# Design review of a minibinder against a DUF4440 domain-containing protein

The target was a DUF4440 domain-containing protein from Desulfuromonadia.

Target sequence: MRSLLALLALLCLAGCSTERRAVEDVMRLREKALATADAPLYASLLSSAYRDKGKDYTAERAELEGMIRGFGPVSYRSLDRTVTVHGADATVAGRYALKVTFRGRPLELAGEETIHLHRETGGWKIVGGL

Starting binder sequence: NERERIKEIKEQIDNTLDFLIEMAKEGDASSKPKMIIKSALQFLAENAEHMTDEQKELLRKLVKYFQ

The two are predicted to dock like this:
């Protein structure tokens, strides 16, 4: 009984660290998708159940595809990041920098984000905060 | 140095305001790049101490327009 409890506790700790890394991998793929103008890759990170402030998956995907068509590659960089995992839900909060080109001139922009993710059969997916 | 850094920030403010004005001119029917527009508005808000009073008033109008 005690050995089983110790094993279960160890597996829970390993699971928490693995889930945080998986969420960070999604964020890394998002950054890559923006930097390479890869709309299919970015869309694969969104949950089909995405919903935030009246915008669903279809609307969010359309906005993203339009942004990529209009600007091409977008350099996104996290300046700080806090990843919180609670069960099958996660939040990524932090500040970021963006670099885009507009009419041949670079824009260096900044922002704050709070991105919500949920663990699905296919992995962690973005469900809000975009 | 500090003076050159401030000069660069003011140039970025000018370019960012020009960008937002152009986005506003493109009319009402668009999948406008909301992430980029939001980030531009945020950049201006964070650097408001380097903006003129006229630029701050323009920012207030742009924030209202893009709500």
């Amino acid at each position: 009984m005690r050995s089983l409890l110790a094993l279960l506790a160890l597996l829970c700790l390993a699971g928490c660290s693995t889930e945080r890394r998986a969420v960070e991998d999604v964020m890394r793929l998002r950054e890559k998708a923006l930097a390479t103008a890869d709309a299919p890759l970015y869309a694969s990170l969104l949950s089909s159940a995405y919903r935030d402030k009246g915008k669903d998956y279809t609307a969010e995907r359309a906005e993203l595809e339009g942004m990529i068509r209009g600007f091409g590659p977008v350099s996104y960089r996290s300046l700080d990041r806090t990843v919180t995992v609670h069960g099958a839900d996660a939040t990524v909060a932090g500040r970021y920098a963006l670099k885009v080109t507009f009419r041949g001139r670079p824009l260096e922009l900044a922002g704050e984000e709070t991105i919500h993710l949920h663990r699905e059969t296919g992995g962690w997916k973005i469900v809000g905060g975009l | 140095n500090e003076r050159e850094r401030i000069k660069e920030i003011k140039e970025q403010i000018d370019n960012t305001l020009d960008f937002l004005i152009e986005m506003a001119k493109e009319g009402d029917a668009s999948s406008k790049p909301k992430m980029i527009i939001k980030s531009a508005l945020q950049f201006l808000a964070e650097n408001a101490e380097h903006m003129t009073d006229e630029q701050k008033e323009l920012l207030r109008k742009l924030v209202k327009y893009f709500q």

All structures and binding outcomes are computational predictions, and none has been measured experimentally.

## Helix 2 and the helix 1 contacts around target Arg105

The first variant combined K34R and A40L, both in binder helix 2, and scored far below the starting sequence. Binder Lys34 had rested against target Glu63 and formed a backbone hydrogen bond with it, despite the like charge of target Lys55 nearby. Binder Ala40 had sat against target Leu109. The variant could not be placed reliably on the target, so crowding by the larger leucine was only a possible explanation. The starting design remained the parent sequence.

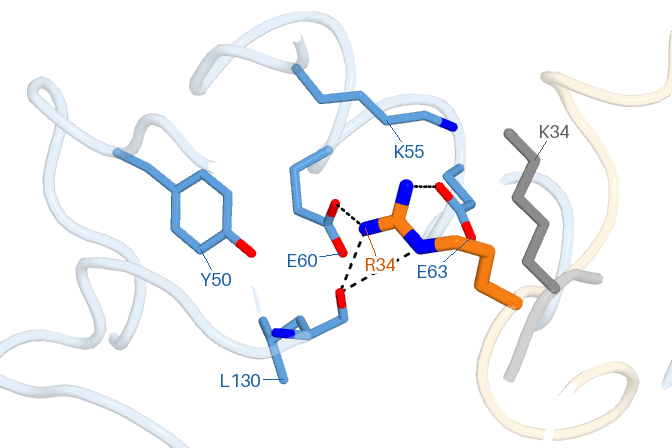
K34R among target Lys55, Glu60 and Glu63, with the old side chain in gray, the new one in orange and target residues in blue. Here and below, any dashes link polar atoms that lie close in one sampled model; some don't hold up in repeat predictions, and the text doesn't count them.

T16W and D18E in helix 1, together with K34R and S39I in helix 2, gave a poorer predicted binder. Where binder Thr16 had only grazed the surface, tryptophan lay against target Leu98 and Leu107 through Leu109 and hydrogen-bonded to the Glu108 backbone. Binder Glu18 kept the salt bridge to target Arg105, but Arg34 and Ile39 lost the hydrogen bonds to target Glu63 and Tyr96, respectively. The binder also shifted, giving up contacts with target Tyr76, Val100 and Gly111. These losses may have outweighed whatever the tryptophan added.

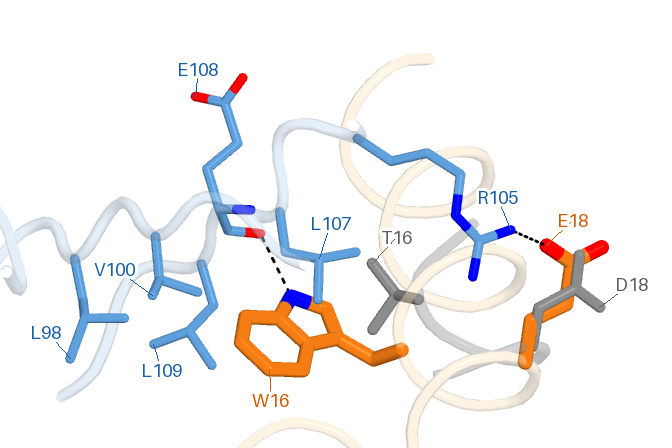
T16W and D18E with target Leu98, Arg105, Leu107, Glu108 and Leu109.

Pairing N15V in helix 1 with A40G was predicted to destabilize the complex. Valine exchanged the hydrogen bond between binder Asn15 and target Arg105 for packing against target Arg105 and Leu107, while glycine retained little of alanine's contact with target Leu109. Glycine also tends to loosen helices, but either replacement could have been responsible.

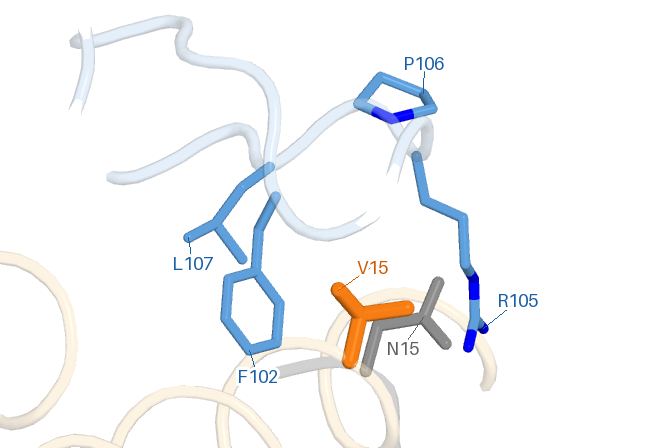
N15V beside target Phe102, Arg105, Pro106 and Leu107.

A variant with N15F and the loop replacement K32R scored above the parent sequence and took its place. Binder Phe15 gave up the hydrogen bond and settled against target Phe102, Arg105 and Leu107, and binder Asp18 lost its salt bridge to that arginine. Binder position 32 only brushed target Glu63 with either side chain. Covering this largely nonpolar patch was plausibly worth more than the exposed polar contacts, although N15F was not tested alone.

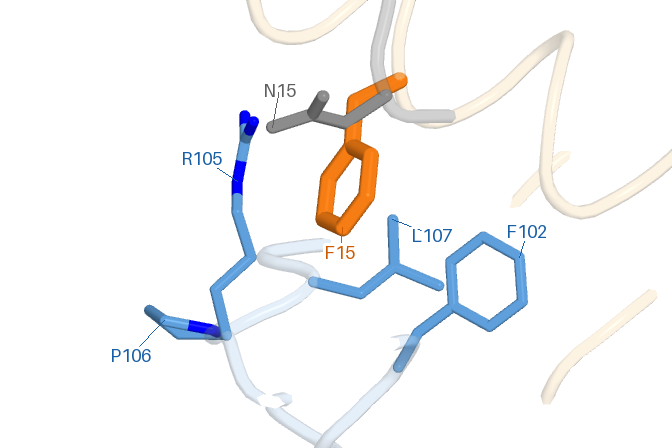
N15F with target Phe102, Arg105, Pro106 and Leu107.

## The surfaces around target Phe102 and Tyr96

On the new parent sequence, E22L in helix 1 with A40V made a poorer predicted binder. Binder Leu22 stayed against target Phe102 but could not keep glutamate's salt bridge to target Arg103. Binder Val40 still met target Leu109, and binder Ile36 gained contact with target Leu98. The cost may have come from the lost charge pair or from valine, whose branched side chain suits a helix less well than alanine's methyl group.

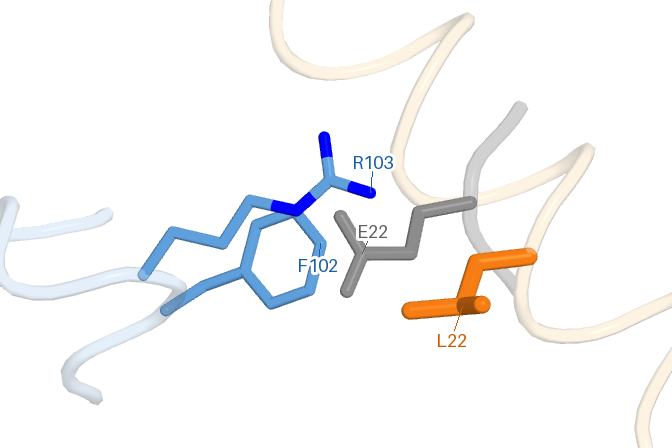
E22L next to target Phe102 and Arg103.

F19W in helix 1 and K38I in helix 2 were together predicted to destabilize the complex severely. Binder Phe19 had nestled among target Phe71, Phe102 and Leu107, whereas binder Lys38 had only skimmed target Tyr96, Gly129 and Leu130. No dependable binding arrangement emerged, so the new contacts were unknown. Tryptophan may have been too large for the hydrophobic site that held phenylalanine.

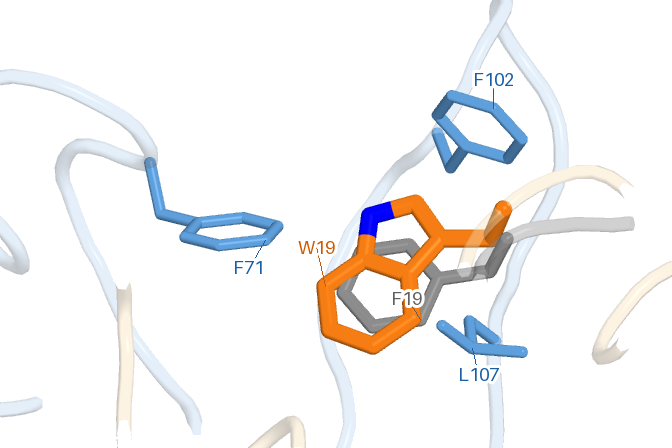
F19W among target Phe71, Phe102 and Leu107.

The helix 2 pair K38N and S39Y scored far below the parent sequence. Binder Asn38 made no lasting contact. Binder Ser39 had hydrogen-bonded to target Tyr96 and touched Leu109; tyrosine instead bonded to target Arg30 and Glu113 and lay against Tyr96 and Leu98. Binder Met35 also lost contact with target Tyr76. New hydrogen bonds were thus no guarantee of improvement, perhaps because the bulky ring disturbed a close fit.

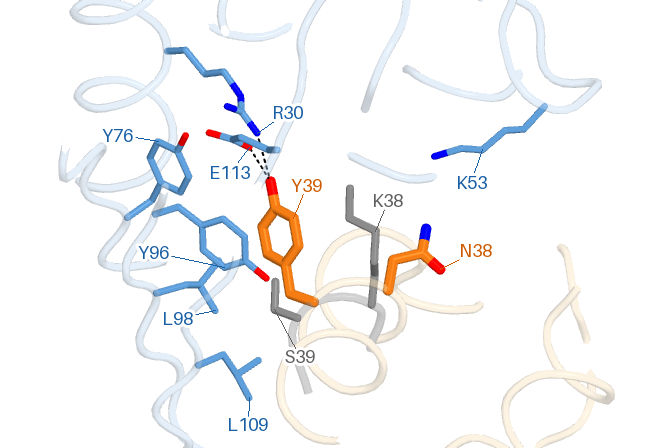
S39Y and K38N with target Arg30, Tyr96, Leu98, Leu109 and Glu113.

E22K with the loop replacement S31D scored about level with the parent sequence and was not carried forward. Binder Lys22 kept the contact with target Phe102 while losing the salt bridge to Arg103, and binder Asp31 remained at the fringe, near target Gly66 and Met67. Unless the replacements offset each other, the salt bridge was dispensable, which cast more suspicion on A40V in the earlier pairing with E22L.

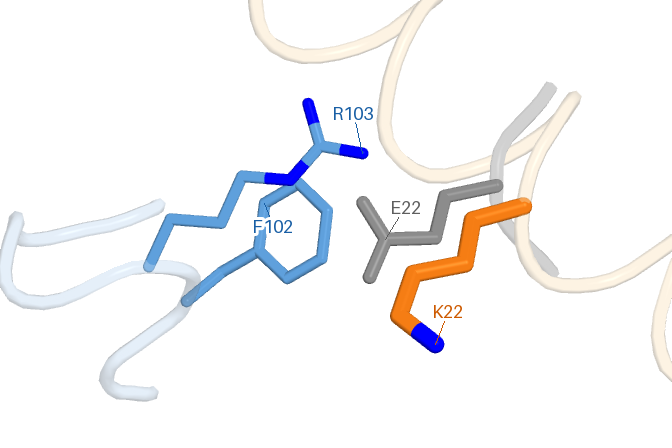
E22K beside target Phe102 and Arg103.

Combining F15V, E22I, S31D and S39Q produced a far poorer predicted binder. The variant removed both the binder ring that covered target Phe102, Arg105 and Leu107 and the serine that bonded to target Tyr96. Its position on the target was too uncertain to show which replacement mattered.

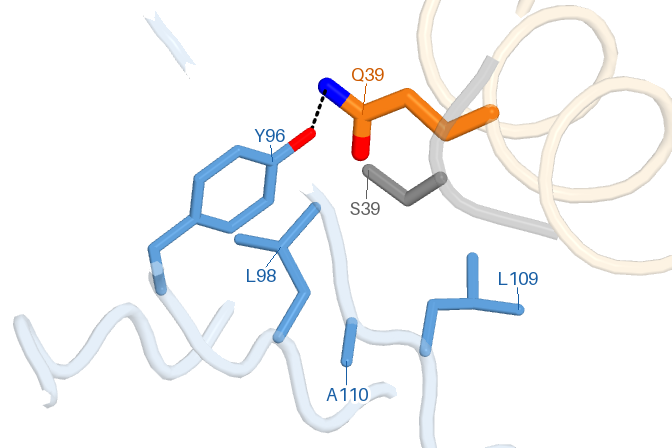
S39Q with target Tyr96, Leu98, Leu109 and Ala110.

F15N, T16I, K38R and E46D were jointly predicted to destabilize the complex. Binder Asn15 recovered its hydrogen bond to target Arg105 at the expense of the ring's packing, Ile16 reached target Leu109, and Arg38 stayed peripheral. In helix 2, binder Glu46 had formed a salt bridge with target Arg95, while the shorter aspartate had no stable partner. Binder Met35 also lost target Met67, and binder Gln42 lost target Gly111 and Glu112. The result fitted a preference for a large hydrophobic residue at position 15 without isolating it.

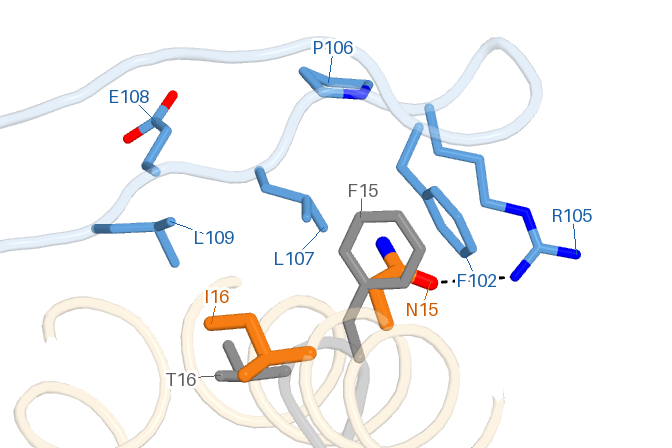
F15N and T16I with target Phe102, Arg105, Leu107 and Leu109.

## Along the target strand from Arg105 to Glu112

M35L and E46M, both in helix 2, were predicted to stabilize the complex, and this variant became the parent sequence. Binder Met35 had contacted target Leu34, Met67 and Tyr76; leucine kept Met67 and picked up target Leu98, which binder Ser39 now also touched. Binder Met46 lay over target Ala110 and Gly111, surrendering the Arg95 salt bridge but removing a negative charge near target Glu112. Better nonpolar fit and reduced repulsion could each have contributed.

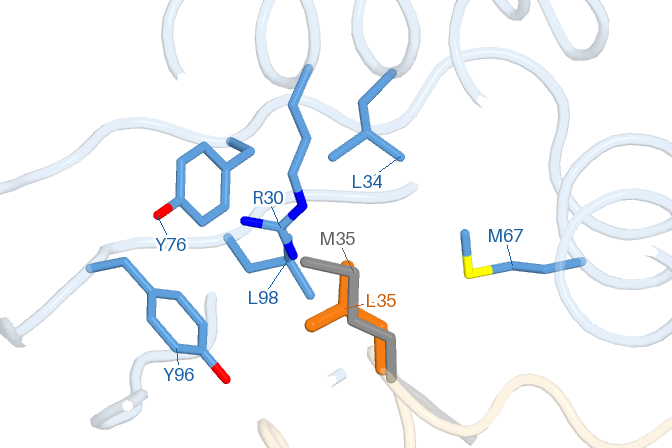
M35L among target Leu34, Met67, Tyr76 and Leu98.

The variant carrying E8H, T16A, E26I and Q42S was a better predicted binder, and all four replacements entered the parent sequence. In helix 1, binder His8 hydrogen-bonded to target Glu108, where glutamate had made no persistent contact. Binder Gln12 gained packing with that same residue and a hydrogen bond to the backbone of target Pro106, which binder Phe15 now reached as well. Binder Ala16 remained marginal, loop residue Ile26 stayed off the target, and Ser42 lost glutamine's hold on target Gly111 and the Glu112 backbone. Closer engagement of helix 1 seemed the likeliest explanation, though no single replacement could be credited.

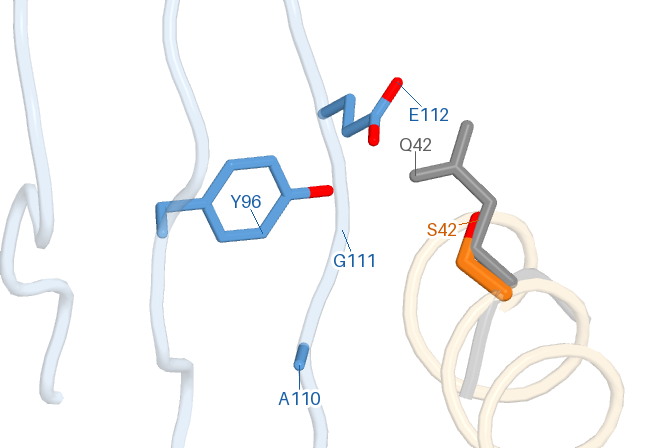
Q42S with target Tyr96, Ala110, Gly111 and Glu112.

N1S at the binder's amino terminus, together with F15L, left predicted binding essentially unchanged, and the parent sequence was kept. Position 1 had no consistent partner before or after. Binder Leu15 still covered target Phe102, Arg105 and Leu107, though not Pro106, and binder Ser39 lost contact with target Leu98. A sizeable aliphatic side chain apparently could stand in for the ring.

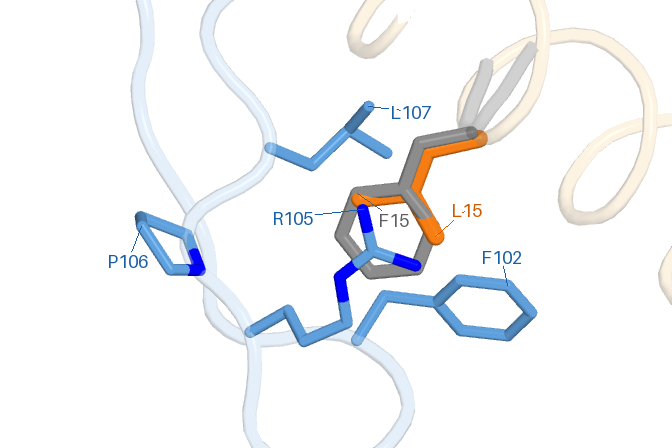
F15L beside target Phe102, Arg105, Pro106 and Leu107.

F15V with M23A, both in helix 1, scored below the parent sequence. Binder Val15 retained target Arg105 and Leu107 but missed Phe102 and Pro106, and binder Ala23 lost methionine's contact with target Phe71. A restored salt bridge between binder Asp18 and target Arg105 did not compensate. Comparison with leucine suggested that reaching Phe102 mattered, although shortening position 23 could also explain the result.

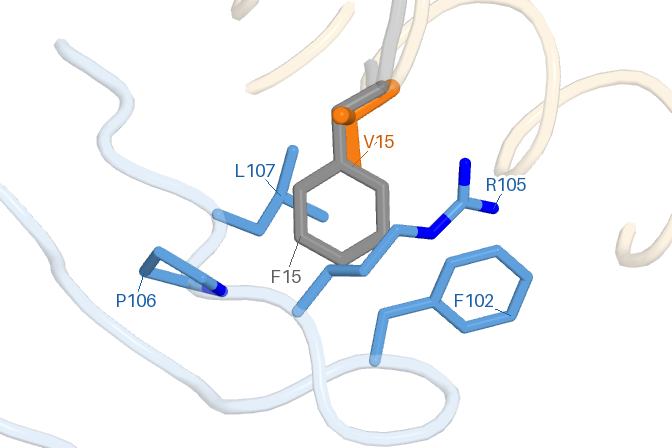
F15V with target Phe102, Arg105, Pro106 and Leu107.

## The core near target Met67 and the edge at Glu108

A16L, L35I, I36V and K38R together were predicted to destabilize the complex greatly. Binder Leu35 and Ile36 had both contacted target Met67, and neither replacement did: Ile35 gained target Tyr76 and Tyr96, and Val36 gained target Val74. Binder Arg38 only brushed target Leu130. Binder Leu16 pressed against target Leu107 and Leu109, while binder His8 and Gln12 lost contacts with target Glu108 and Pro106. Altered core packing, or extra bulk holding helix 1 away from the strand, might have been responsible.

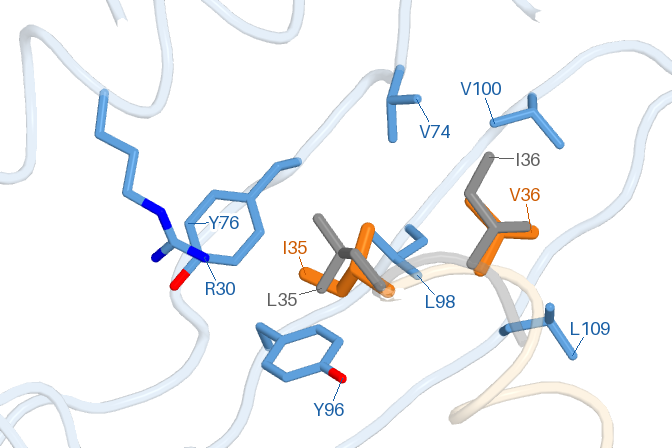
L35I and I36V among target Val74, Tyr76, Tyr96, Leu98 and Val100.

A variant with Q12M, K34R, S39A and A40Q scored far below the parent sequence. The original binder residues had supplied hydrogen bonds to target Pro106, Glu108, Glu63 and Tyr96, along with a compact contact at Leu109. The modeled complex was too uncertain to reveal what took their place or to assign a cause.

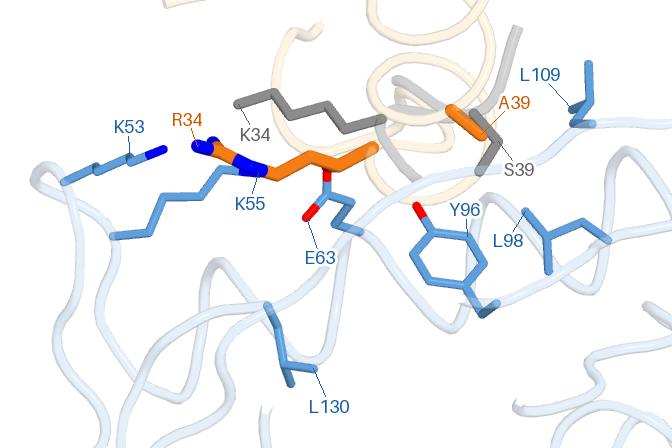
K34R and S39A with target Lys55, Glu63, Tyr96, Leu98 and Leu109.

Q12H, F15Q, E22Y and L35E yielded a much poorer predicted binder. Binder His12 still touched target Glu108 but lacked glutamine's hydrogen bonds to the target backbone, and Gln15 made only glancing contact where phenylalanine had packed. Binder Tyr22 lay against target Phe102 and Arg103 without a salt bridge. Binder Glu35 kept target Met67 but lost Leu98, and binder Met23 and Ser39 lost target Phe71 and Leu98, respectively. Putting polar or charged groups on hydrophobic surfaces probably cost hydration with little gained in return.

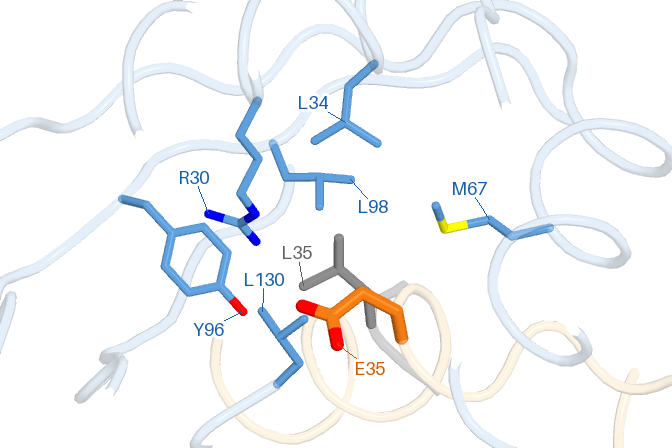
L35E among target Arg30, Leu34, Met67, Tyr96 and Leu98.

## The whole interface

The best design carried E8H, N15F, T16A, E26I, K32R, M35L, Q42S and E46M. It scored far above the starting sequence, and its interface was predicted with confidence.

Final binder sequence: NERERIKHIKEQIDFALDFLIEMAKIGDASSRPKLIIKSALSFLAMNAEHMTDEQKELLRKLVKYFQ

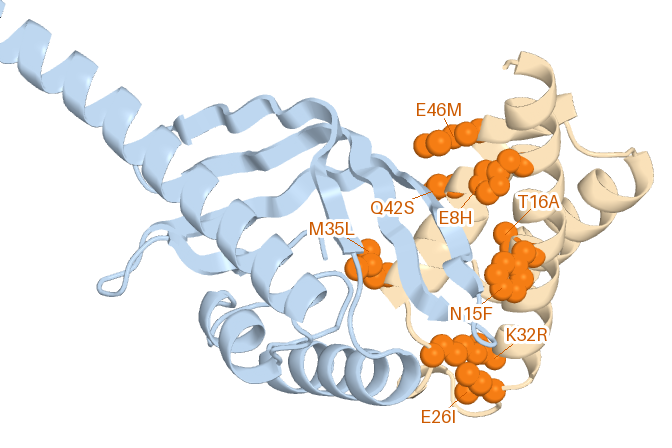
The final complex, with the target in pale blue, the binder in pale orange and side chains that differ from the start as orange spheres.

The predictions favored a hydrophobic binder face with closely matched side-chain sizes. On helix 1, this meant phenylalanine or leucine at position 15, with Phe19 and Met23, covering target Phe71, Phe102 and Leu107. Binder Pro33, Leu35 and Ile36 covered target Met67, Phe71, Leu98 and Val100, while binder Ala40, Phe43 and Met46 followed target Leu109 through Gly111. The favored hydrogen bonds joined binder His8 and Gln12 to the target strand around Glu108, binder Lys34 to target Glu63, and binder Ser39 to target Tyr96. Salt bridges from binder positions 18, 22 and 46 appeared expendable.

Because replacements always came in groups, the cautions for individual binder positions were inferences. The predictions disfavored variants with valine or a polar residue at 15, added bulk at 16 or 19, a charge or isoleucine at 35, or arginine at 34, as well as every variant that replaced Gln12, Lys38, Ser39 or Ala40. They favored keeping serine and alanine at the close approach to target Leu109, with larger nonpolar side chains around them.